The target is the medium/long-chain acyl-CoA thioesterase YigI from Actinomycetes.

Target sequence: MLEAQPFSRLLGTSISRIDESGVQLSLDIRDELRQQSGLIHGGVLSYLADNAITYACGLGLGADIVTSGYTIEYVSPARDGVRLLADASLVSAGRTKALGRCEISVEDHDGNTKLVAVAQGTSMVRHRGA

Starting minibinder sequence: DEEREDRRGIFRQILELLFELQQAARGKRFDEAAFREKFAELRELLKRYERFRDEADEALREMLEQVPDDSAPAEVIREILAD

The predicted pose of the binder on its target:
Amino acid sequence: MLEAQPFSRLLGTSISRIDESGVQLSLDIRDELRQQSGLIHGGVLSYLADNAITYACGLGLGADIVTSGYTIEYVSPARDGVRLLADASLVSAGRTKALGRCEISVEDHDGNTKLVAVAQGTSMVRHRGA
Amino acid sequence: DEEREDRRGIFRQILELLFELQQAARGKRFDEAAFREKFAELRELLKRYERFRDEADEALREMLEQVPDDSAPAEVIREILAD
């Protein structure tokens, strides 16, 4: 279903900011991330959002969590720019489940950003054996 | 709730160590001793979370792709990964 692990080794994501209840991930744009049309592959945006939401949910639940599910909306074409920025925040956390949001923007050489995707998703604490 | 707060504090500490390691590996001056100490601290924290043990090594592999092949951080990262 998801084949993200080999893909993450190719992407080169890094943590660029950590807030009280959020994180920002950064990914330098390379030609390998593009479709033939020149647009950045939607799968790259989805992977970035999934990771960012998971980190944000971890701020509420701690480590040892798994993604329960997420949705993403592609609101503008991602074509030009030098990096993708995923700003994720913790929306809500209970004892075992957390909801996170993420906004992905493309940043240009001047630091101007344009929103290209919005996502939300949930993570859950992994069940521990008795 | 103290267990929950401890887990959150430790997770934040893990993320901060990852951030600092990334900055150190890409920085203008590389301090090998400081880098090794921060990674050892990260590794100790991650022993408590078996699922994330591979994530530390993956972060090092990614840093290795981001630095020159013949640089001091590249040599240190390769040495750590060989362990």

All structures and effects on binding described here come from computation, not from experiment.

## Round 1: position 52

The mutation p.Phe52Ile replaces a ring in the binder's third helix that rests against Ala63 in a target loop. Against the target, it makes for a worse predicted binder, and the starting design remains the parent sequence. The variant cannot be placed reliably on the target. Both side chains are hydrophobic, so the flat shape or longer reach of phenylalanine may be what matters.

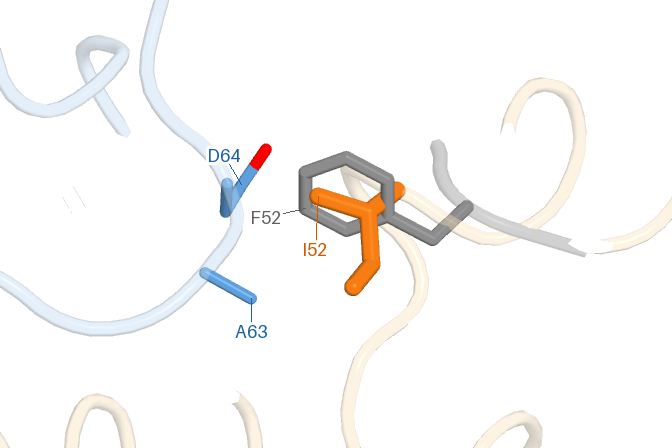
The site of p.Phe52Ile near target Ala63 and Asp64, overlaid on the parent's pose, with the old side chain gray, the new one orange and target residues blue. In every panel, a dashed line is a polar contact in that particular model; the discussion ignores those that don't recur across predictions.

## Round 2: positions 11 and 49

In p.Phe11Tyr/p.Tyr49Leu, both original binder residues touch target Ala63. Phe11, in the first helix, also lies against target Tyr55, Gly58, Leu59 and Gly62, while Tyr49 sits in a loop. The predicted effect on binding is unfavorable, and no dependable pose emerges. A hydroxyl at position 11 may be hard to accommodate on this largely nonpolar patch, although the loop mutation could also be responsible.

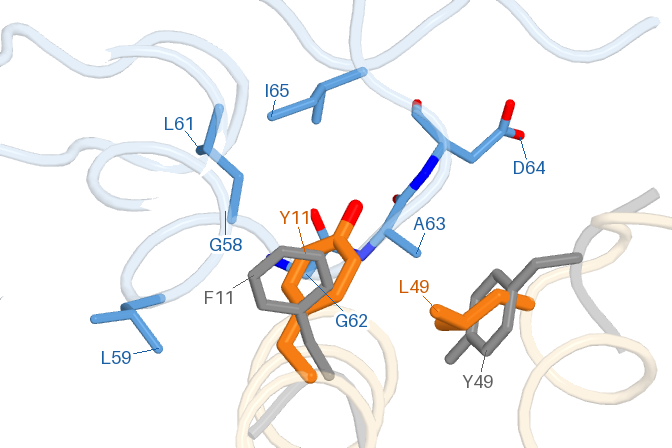
The sites of p.Phe11Tyr/p.Tyr49Leu, overlaid on the parent's pose, near target Gly58, Leu59, Gly62 and Ala63.

## Round 3: position 65

The mutation p.Glu65Val changes a third-helix residue that has no lasting contact with the target. The computed consequence for complex formation is a large gain, and this variant becomes the parent sequence.

Val65 settles against target Leu10 and Gly12. Nearby, binder Glu62 gains a hydrogen bond to the backbone of target Thr13, and binder Gln66 comes to rest on target Gly12. Glycine leaves the backbone exposed, so a compact nonpolar side chain can probably approach this loop closely without the cost of burying a charge.

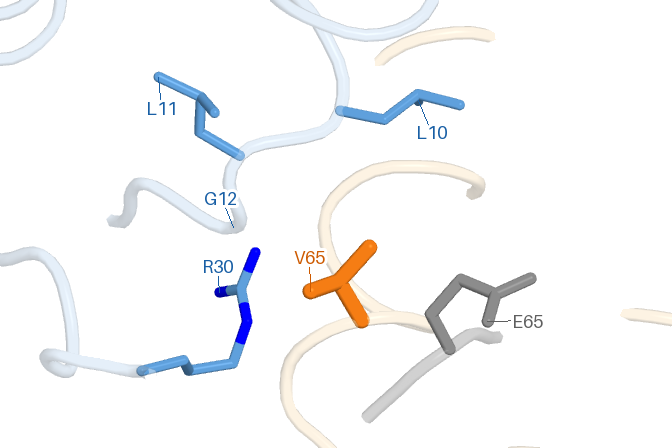
The site of p.Glu65Val beside target Leu10, Leu11 and Gly12.

## Round 4: positions 7 and 12

The pair p.Arg7Asn/p.Arg12Phe replaces arginines in the first helix. Binder Arg7 only grazes target Leu61, Gly62 and Ala63, whereas Arg12 hydrogen-bonds to the backbone of target Asp19 and Glu20 and leans on Glu20. Compared with the parent sequence, the pair produces much looser predicted binding, with no reliable placement. A phenyl ring cannot replace those hydrogen bonds, which makes position 12 the likelier cause, though neither mutation is tested alone.

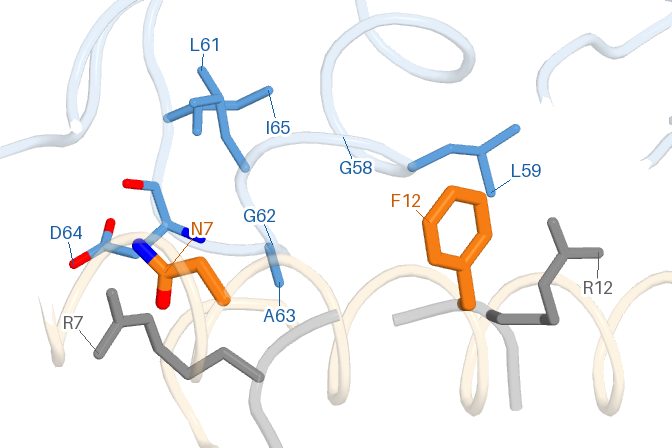
The sites of p.Arg7Asn/p.Arg12Phe, overlaid on the parent's pose, with target Leu61, Gly62 and Ala63.

## Round 5: positions 15 and 26

With p.Leu15Trp/p.Arg26Ala, the first helix changes at Leu15, which nestles among target Ile15, Tyr55 and Leu59, and at Arg26, which forms a salt bridge with target Asp28. The result is a far worse predicted binder whose position on the target is uncertain. Tryptophan may be too bulky for a space that fits leucine, and alanine cannot form the salt bridge. The two effects cannot be separated.

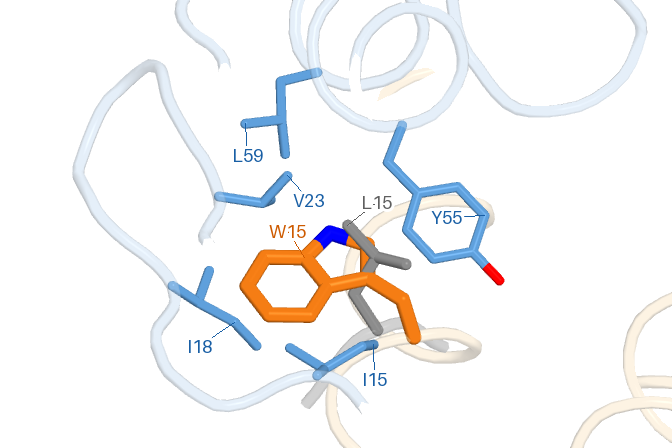
The p.Leu15Trp site, overlaid on the parent's pose, among target Ile15, Ile18, Tyr55 and Leu59.

## Round 6: positions 51 and 62

The mutations p.Arg51Asn/p.Glu62Trp lie in the third helix. Binder Arg51 presses against the similarly charged target Arg126. Binder Glu62 touches target Leu10 and Gly12 and hydrogen-bonds to the backbone of Gly12 and Thr13. The effect on binding is predicted to be unfavorable.

Asn51 merely brushes target Gln5 and Asp64. Trp62 lies on target Gly12 and Thr13 without the hydrogen bonds, while binder Val65 and Gln66 lose their packing on target Gly12, and binder Phe52 loses target Asp64. Any relief of charge repulsion seems to be outweighed by the disturbance along this loop.

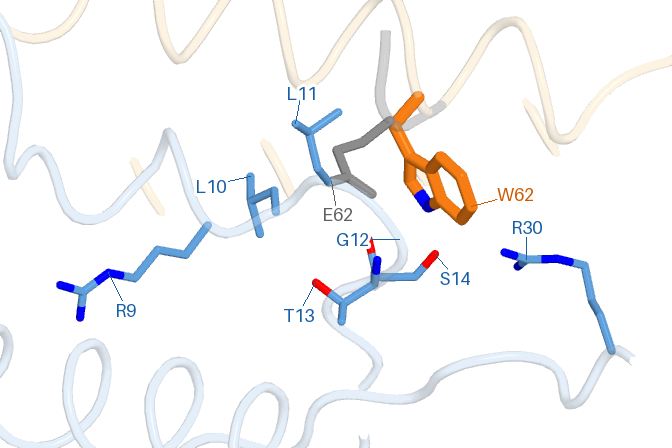
The p.Glu62Trp site beside target Leu10, Gly12 and Thr13.

## Round 7: positions 19 and 65

In p.Phe19Tyr/p.Val65Ser, binder Phe19 starts out covering Ile15, Ser16 and Ile18 on a target strand, and Val65 rests on target Leu10 and Gly12. The modelled consequence for complex formation is a loss.

Tyr19 keeps the same partners, but Ser65 holds no stable contact, and binder Phe52 again loses target Asp64. Position 65 is the likelier cause: neither glutamate nor serine engages the loop as nonpolar valine does.

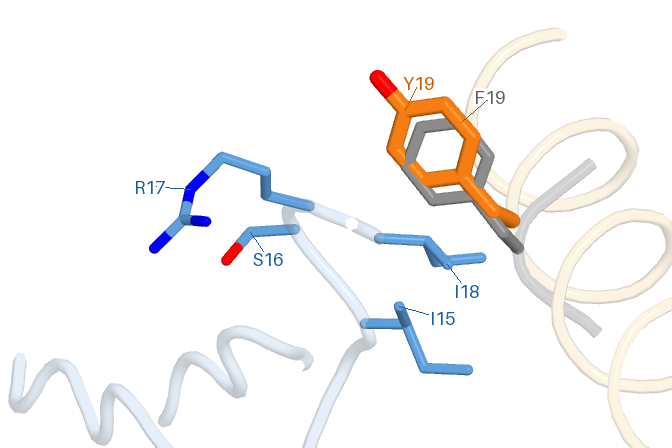
The p.Phe19Tyr site beside target Ile15, Ser16 and Ile18.

## Round 8: positions 12 and 52

The pair p.Arg12Ala/p.Phe52Met alters both contacting helices. Binder Arg12 bonds to the backbone of target Asp19 and Glu20, and Phe52 rests on target Ala63 and Asp64. Relative to the parent sequence, predicted binding is much looser, and the pose is unresolved. Alanine, like phenylalanine earlier, offers no side-chain hydrogen bond at position 12, and methionine lacks the rigid ring at position 52. Either could contribute.

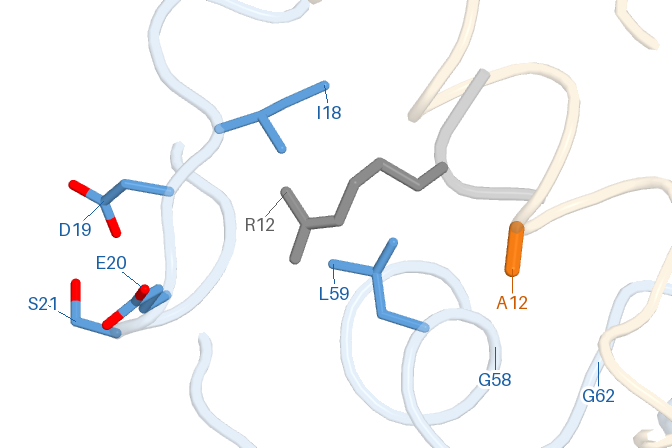
The p.Arg12Ala site with target Asp19, Glu20 and Leu59.

## Round 9: positions 15 and 52

Here p.Leu15Gln/p.Phe52Met replaces binder Leu15, which contacts target Ile15, Tyr55 and Leu59, together with Phe52, which contacts target Ala63 and Asp64. The pair makes for a much worse predicted binder, with no trustworthy pose. Glutamine puts a polar amide among hydrophobic neighbors, which is probably costly, but the accompanying methionine prevents a firm attribution.

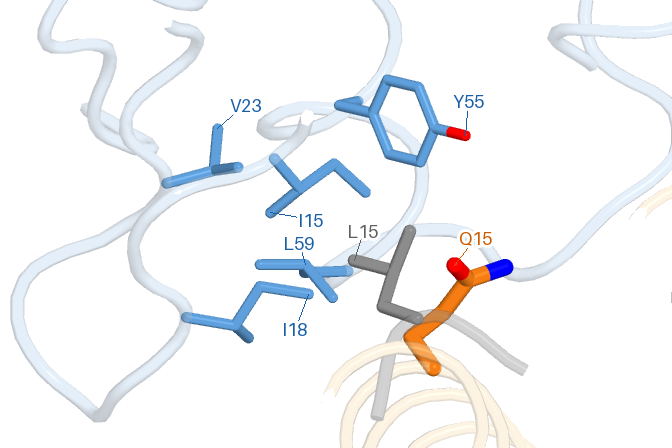
The p.Leu15Gln site among target Ile15, Tyr55 and Leu59.

## Round 10: positions 11 and 52

The mutations p.Phe11Leu/p.Phe52Leu exchange two binder rings for leucines. Phe11 spans target Tyr55, Gly58, Leu59, Gly62 and Ala63, and Phe52 meets target Ala63 and Asp64. The computed effect on binding is strongly unfavorable, and the variant has no well-defined placement. Leucine preserves hydrophobic character but offers a smaller, branched surface, which may cover this shallow region poorly.

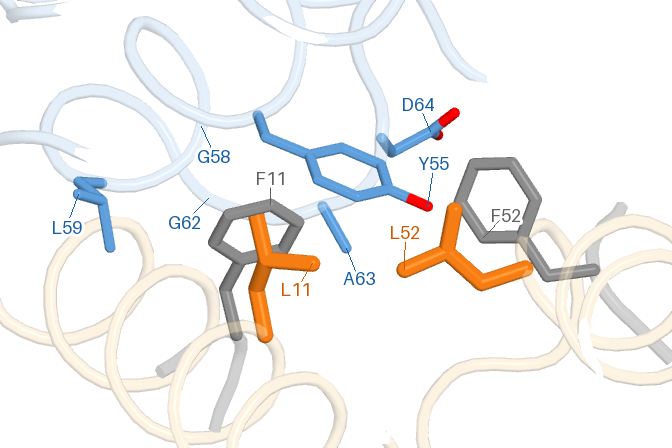
The sites of p.Phe11Leu/p.Phe52Leu, overlaid on the parent's pose, with target Tyr55, Leu59, Ala63 and Asp64.

## Round 11: position 11

The mutation p.Phe11Met changes only the binder ring that lies across target Tyr55, Gly58, Leu59, Gly62 and Ala63. For complex formation, the predicted consequence is a large loss, again without a reliable pose.

This time the effect belongs to position 11 alone. Methionine is nonpolar and of similar size, so the site probably needs a rigid, flat face. The earlier tyrosine variant hints that the ring should also be unsubstituted.

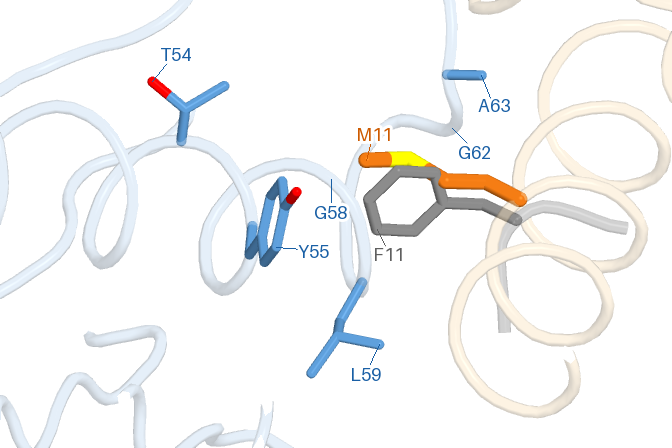
The p.Phe11Met site, overlaid on the parent's pose, with target Tyr55, Gly58, Leu59 and Ala63.

## Round 12: position 26

The mutation p.Arg26Lys keeps the positive charge of the binder residue that pairs with target Asp28. Compared with the parent sequence, it produces roughly equivalent predicted binding and is not carried forward.

Lys26 gives up the salt bridge and hydrogen-bonds to target Ser14, while binder Tyr49 picks up contact with target Asp64. The salt bridge therefore appears replaceable, at least when another polar contact takes over.

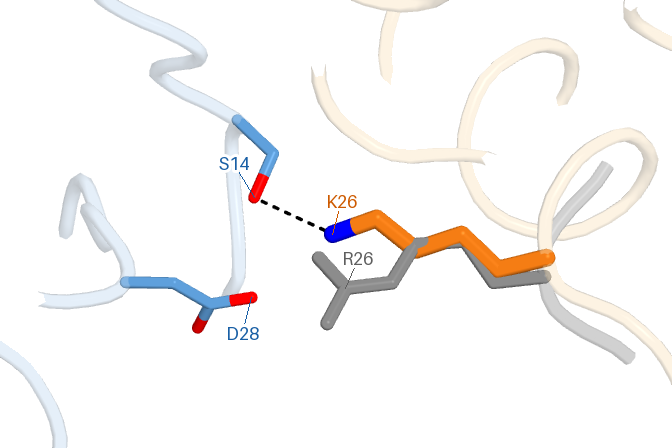
The p.Arg26Lys site near target Ser14 and Asp28.

## Round 13: positions 11 and 61

In p.Phe11Met/p.Arg61Leu, the mutation at the ring covering target Tyr55, Gly58, Leu59, Gly62 and Ala63 is joined by one at binder Arg61, which leans on target Leu10. The prediction is a far worse binder that cannot be positioned with certainty. Met11 alone already causes a large drop, so this round says little about leucine at position 61, except that it provides no rescue.

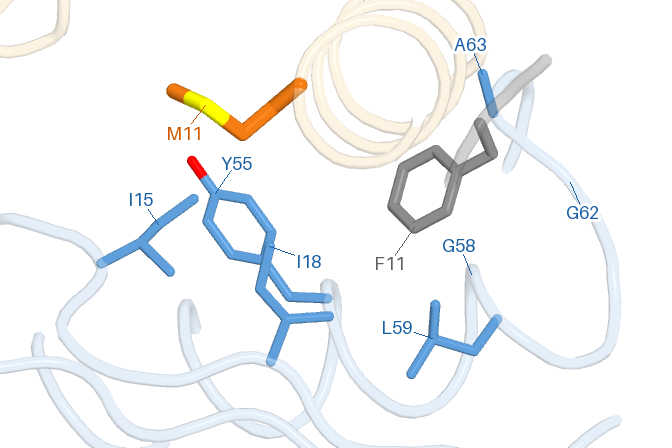
The p.Phe11Met site, overlaid on the parent's pose, with target Ile15, Tyr55, Leu59 and Ala63.

## Round 14: positions 7 and 15

The pair p.Arg7His/p.Leu15Tyr replaces binder Arg7, in light contact with target Leu61, Gly62 and Ala63, and Leu15, seated against target Ile15, Tyr55 and Leu59. Its predicted effect on binding is strongly unfavorable, with no settled pose. Tyrosine, tryptophan and glutamine at position 15 all appear in much poorer variants, suggesting a site that accepts neither extra bulk nor polarity. Each, however, comes with a second mutation.

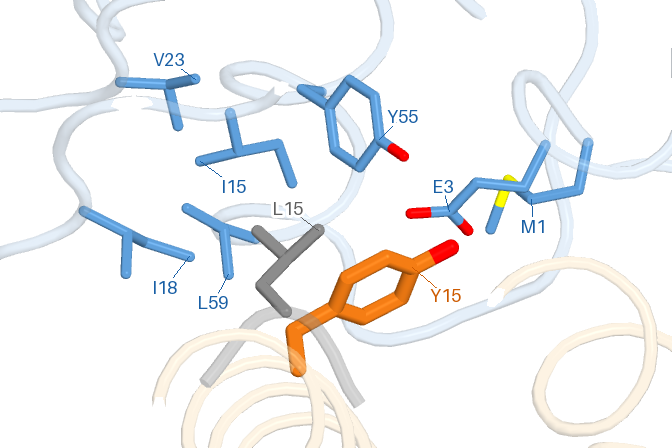
The p.Leu15Tyr site among target Ile15, Ile18, Tyr55 and Leu59.

## Round 15: positions 49 and 66

With p.Tyr49His/p.Gln66Asn, the binder changes at loop residue Tyr49, now without a persistent target contact, and at Gln66, which rests on target Gly12 and hydrogen-bonds to the backbone of Gly12 and Thr13. The computed consequence for complex formation is a gain, and both mutations enter the parent sequence.

His49 also stays clear of the target. Asn66 keeps the packing and hydrogen bond at target Gly12 but drops the bond to Thr13, and binder Phe52 loses target Asp64. These contacts do not explain the gain, and neither mutation can be credited alone.

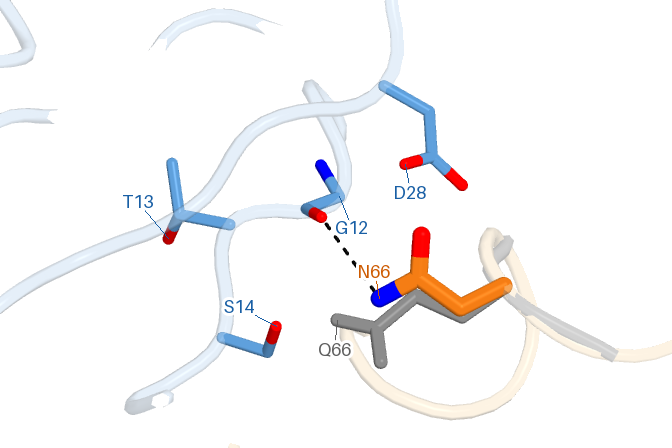
The p.Gln66Asn site beside target Gly12, Thr13 and Ser14.

## Round 16: positions 55 and 58

The mutations p.Glu55Gln/p.Glu58Lys replace acidic residues in the third helix. Binder Glu55 just brushes target Leu2, and Glu58 has no regular partner. Compared with the parent sequence, the pair produces tighter predicted binding, and both mutations are kept.

Gln55 lightly touches target Thr54, and Lys58 hydrogen-bonds to Asn51 in the same target helix. Binder Arg8 gains contact with target Gly62, although binder Glu62 loses a hydrogen bond to target Thr13 and binder Asp54 approaches the similarly charged target Asp64. Lysine's long reach and donor group may help, as may the removal of negative charge, but their shares are unknown.

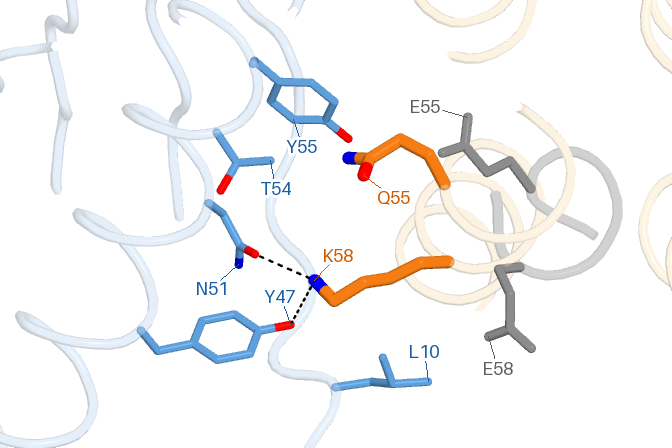
The sites of p.Glu55Gln/p.Glu58Lys near target Asn51, Thr54 and Tyr55, with the old binder overlaid on the new pose.

## Round 17: positions 22 and 59

In p.Gln22Asn/p.Ala59Ile, binder Gln22 initially lies on target Ser14 and Ile15 and hydrogen-bonds to the Ile15 backbone, while Ala59 only skims target Tyr55. The pair makes for a far worse predicted binder and is discarded.

The shorter Asn22 loses the hydrogen bond and scarcely reaches the strand. Ile59 does pack against target Tyr55, but binder Phe11 and Leu15 both lose that residue, and binder Arg12 loses its bond to the target Glu20 backbone. Isoleucine may be crowding the first helix away, so that a new contact costs established ones, though the shortened amide could matter too.

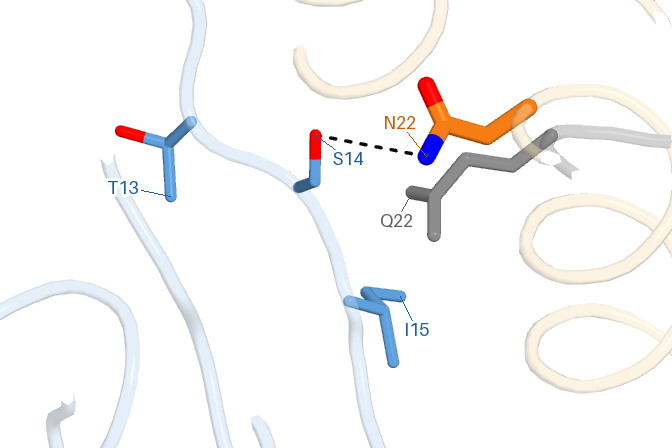
The p.Gln22Asn site beside target Thr13, Ser14 and Ile15.

## What the predictions favor

The best design comes from round 16 and carries p.Tyr49His/p.Glu55Gln/p.Glu58Lys/p.Glu65Val/p.Gln66Asn. It has a confidently modelled interface and is predicted to bind far better than the starting design.

Final sequence: DEEREDRRGIFRQILELLFELQQAARGKRFDEAAFREKFAELRELLKRHERFRDQADKALREMLVNVPDDSAPAEVIREILAD

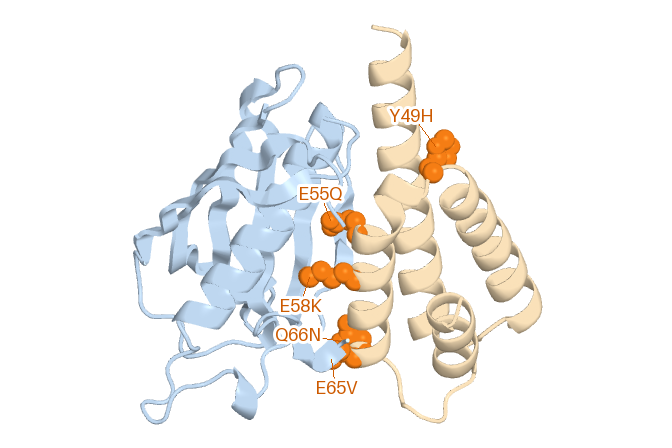
The final complex, with the target pale blue, the binder pale orange and side chains that differ from the start shown as orange spheres.

On the binder's first helix, the predictions favor phenylalanine at position 11 and leucine at 15 against target Tyr55 and Leu59, with an aromatic ring at 19 over the target strand. Around them, long polar side chains reach the target backbone: Arg12 at target Asp19 and Glu20, and Gln22 at target Ile15. Position 26 accepts arginine or lysine.

On the third helix, they favor phenylalanine at 52 beside target Ala63 and a compact nonpolar residue at 65 against target Leu10 and Gly12. Binder Glu62 and Asn66 hydrogen-bond to that same loop's backbone, and Lys58 reaches target Asn51.

The clearest things to avoid are methionine at binder position 11, isoleucine at 52 and glutamate at 65. Paired mutations also argue, less directly, against serine at 65, bulk or polarity at 15, large side chains at 59 and 62, and residues at 12 and 22 that cannot make the backbone hydrogen bonds.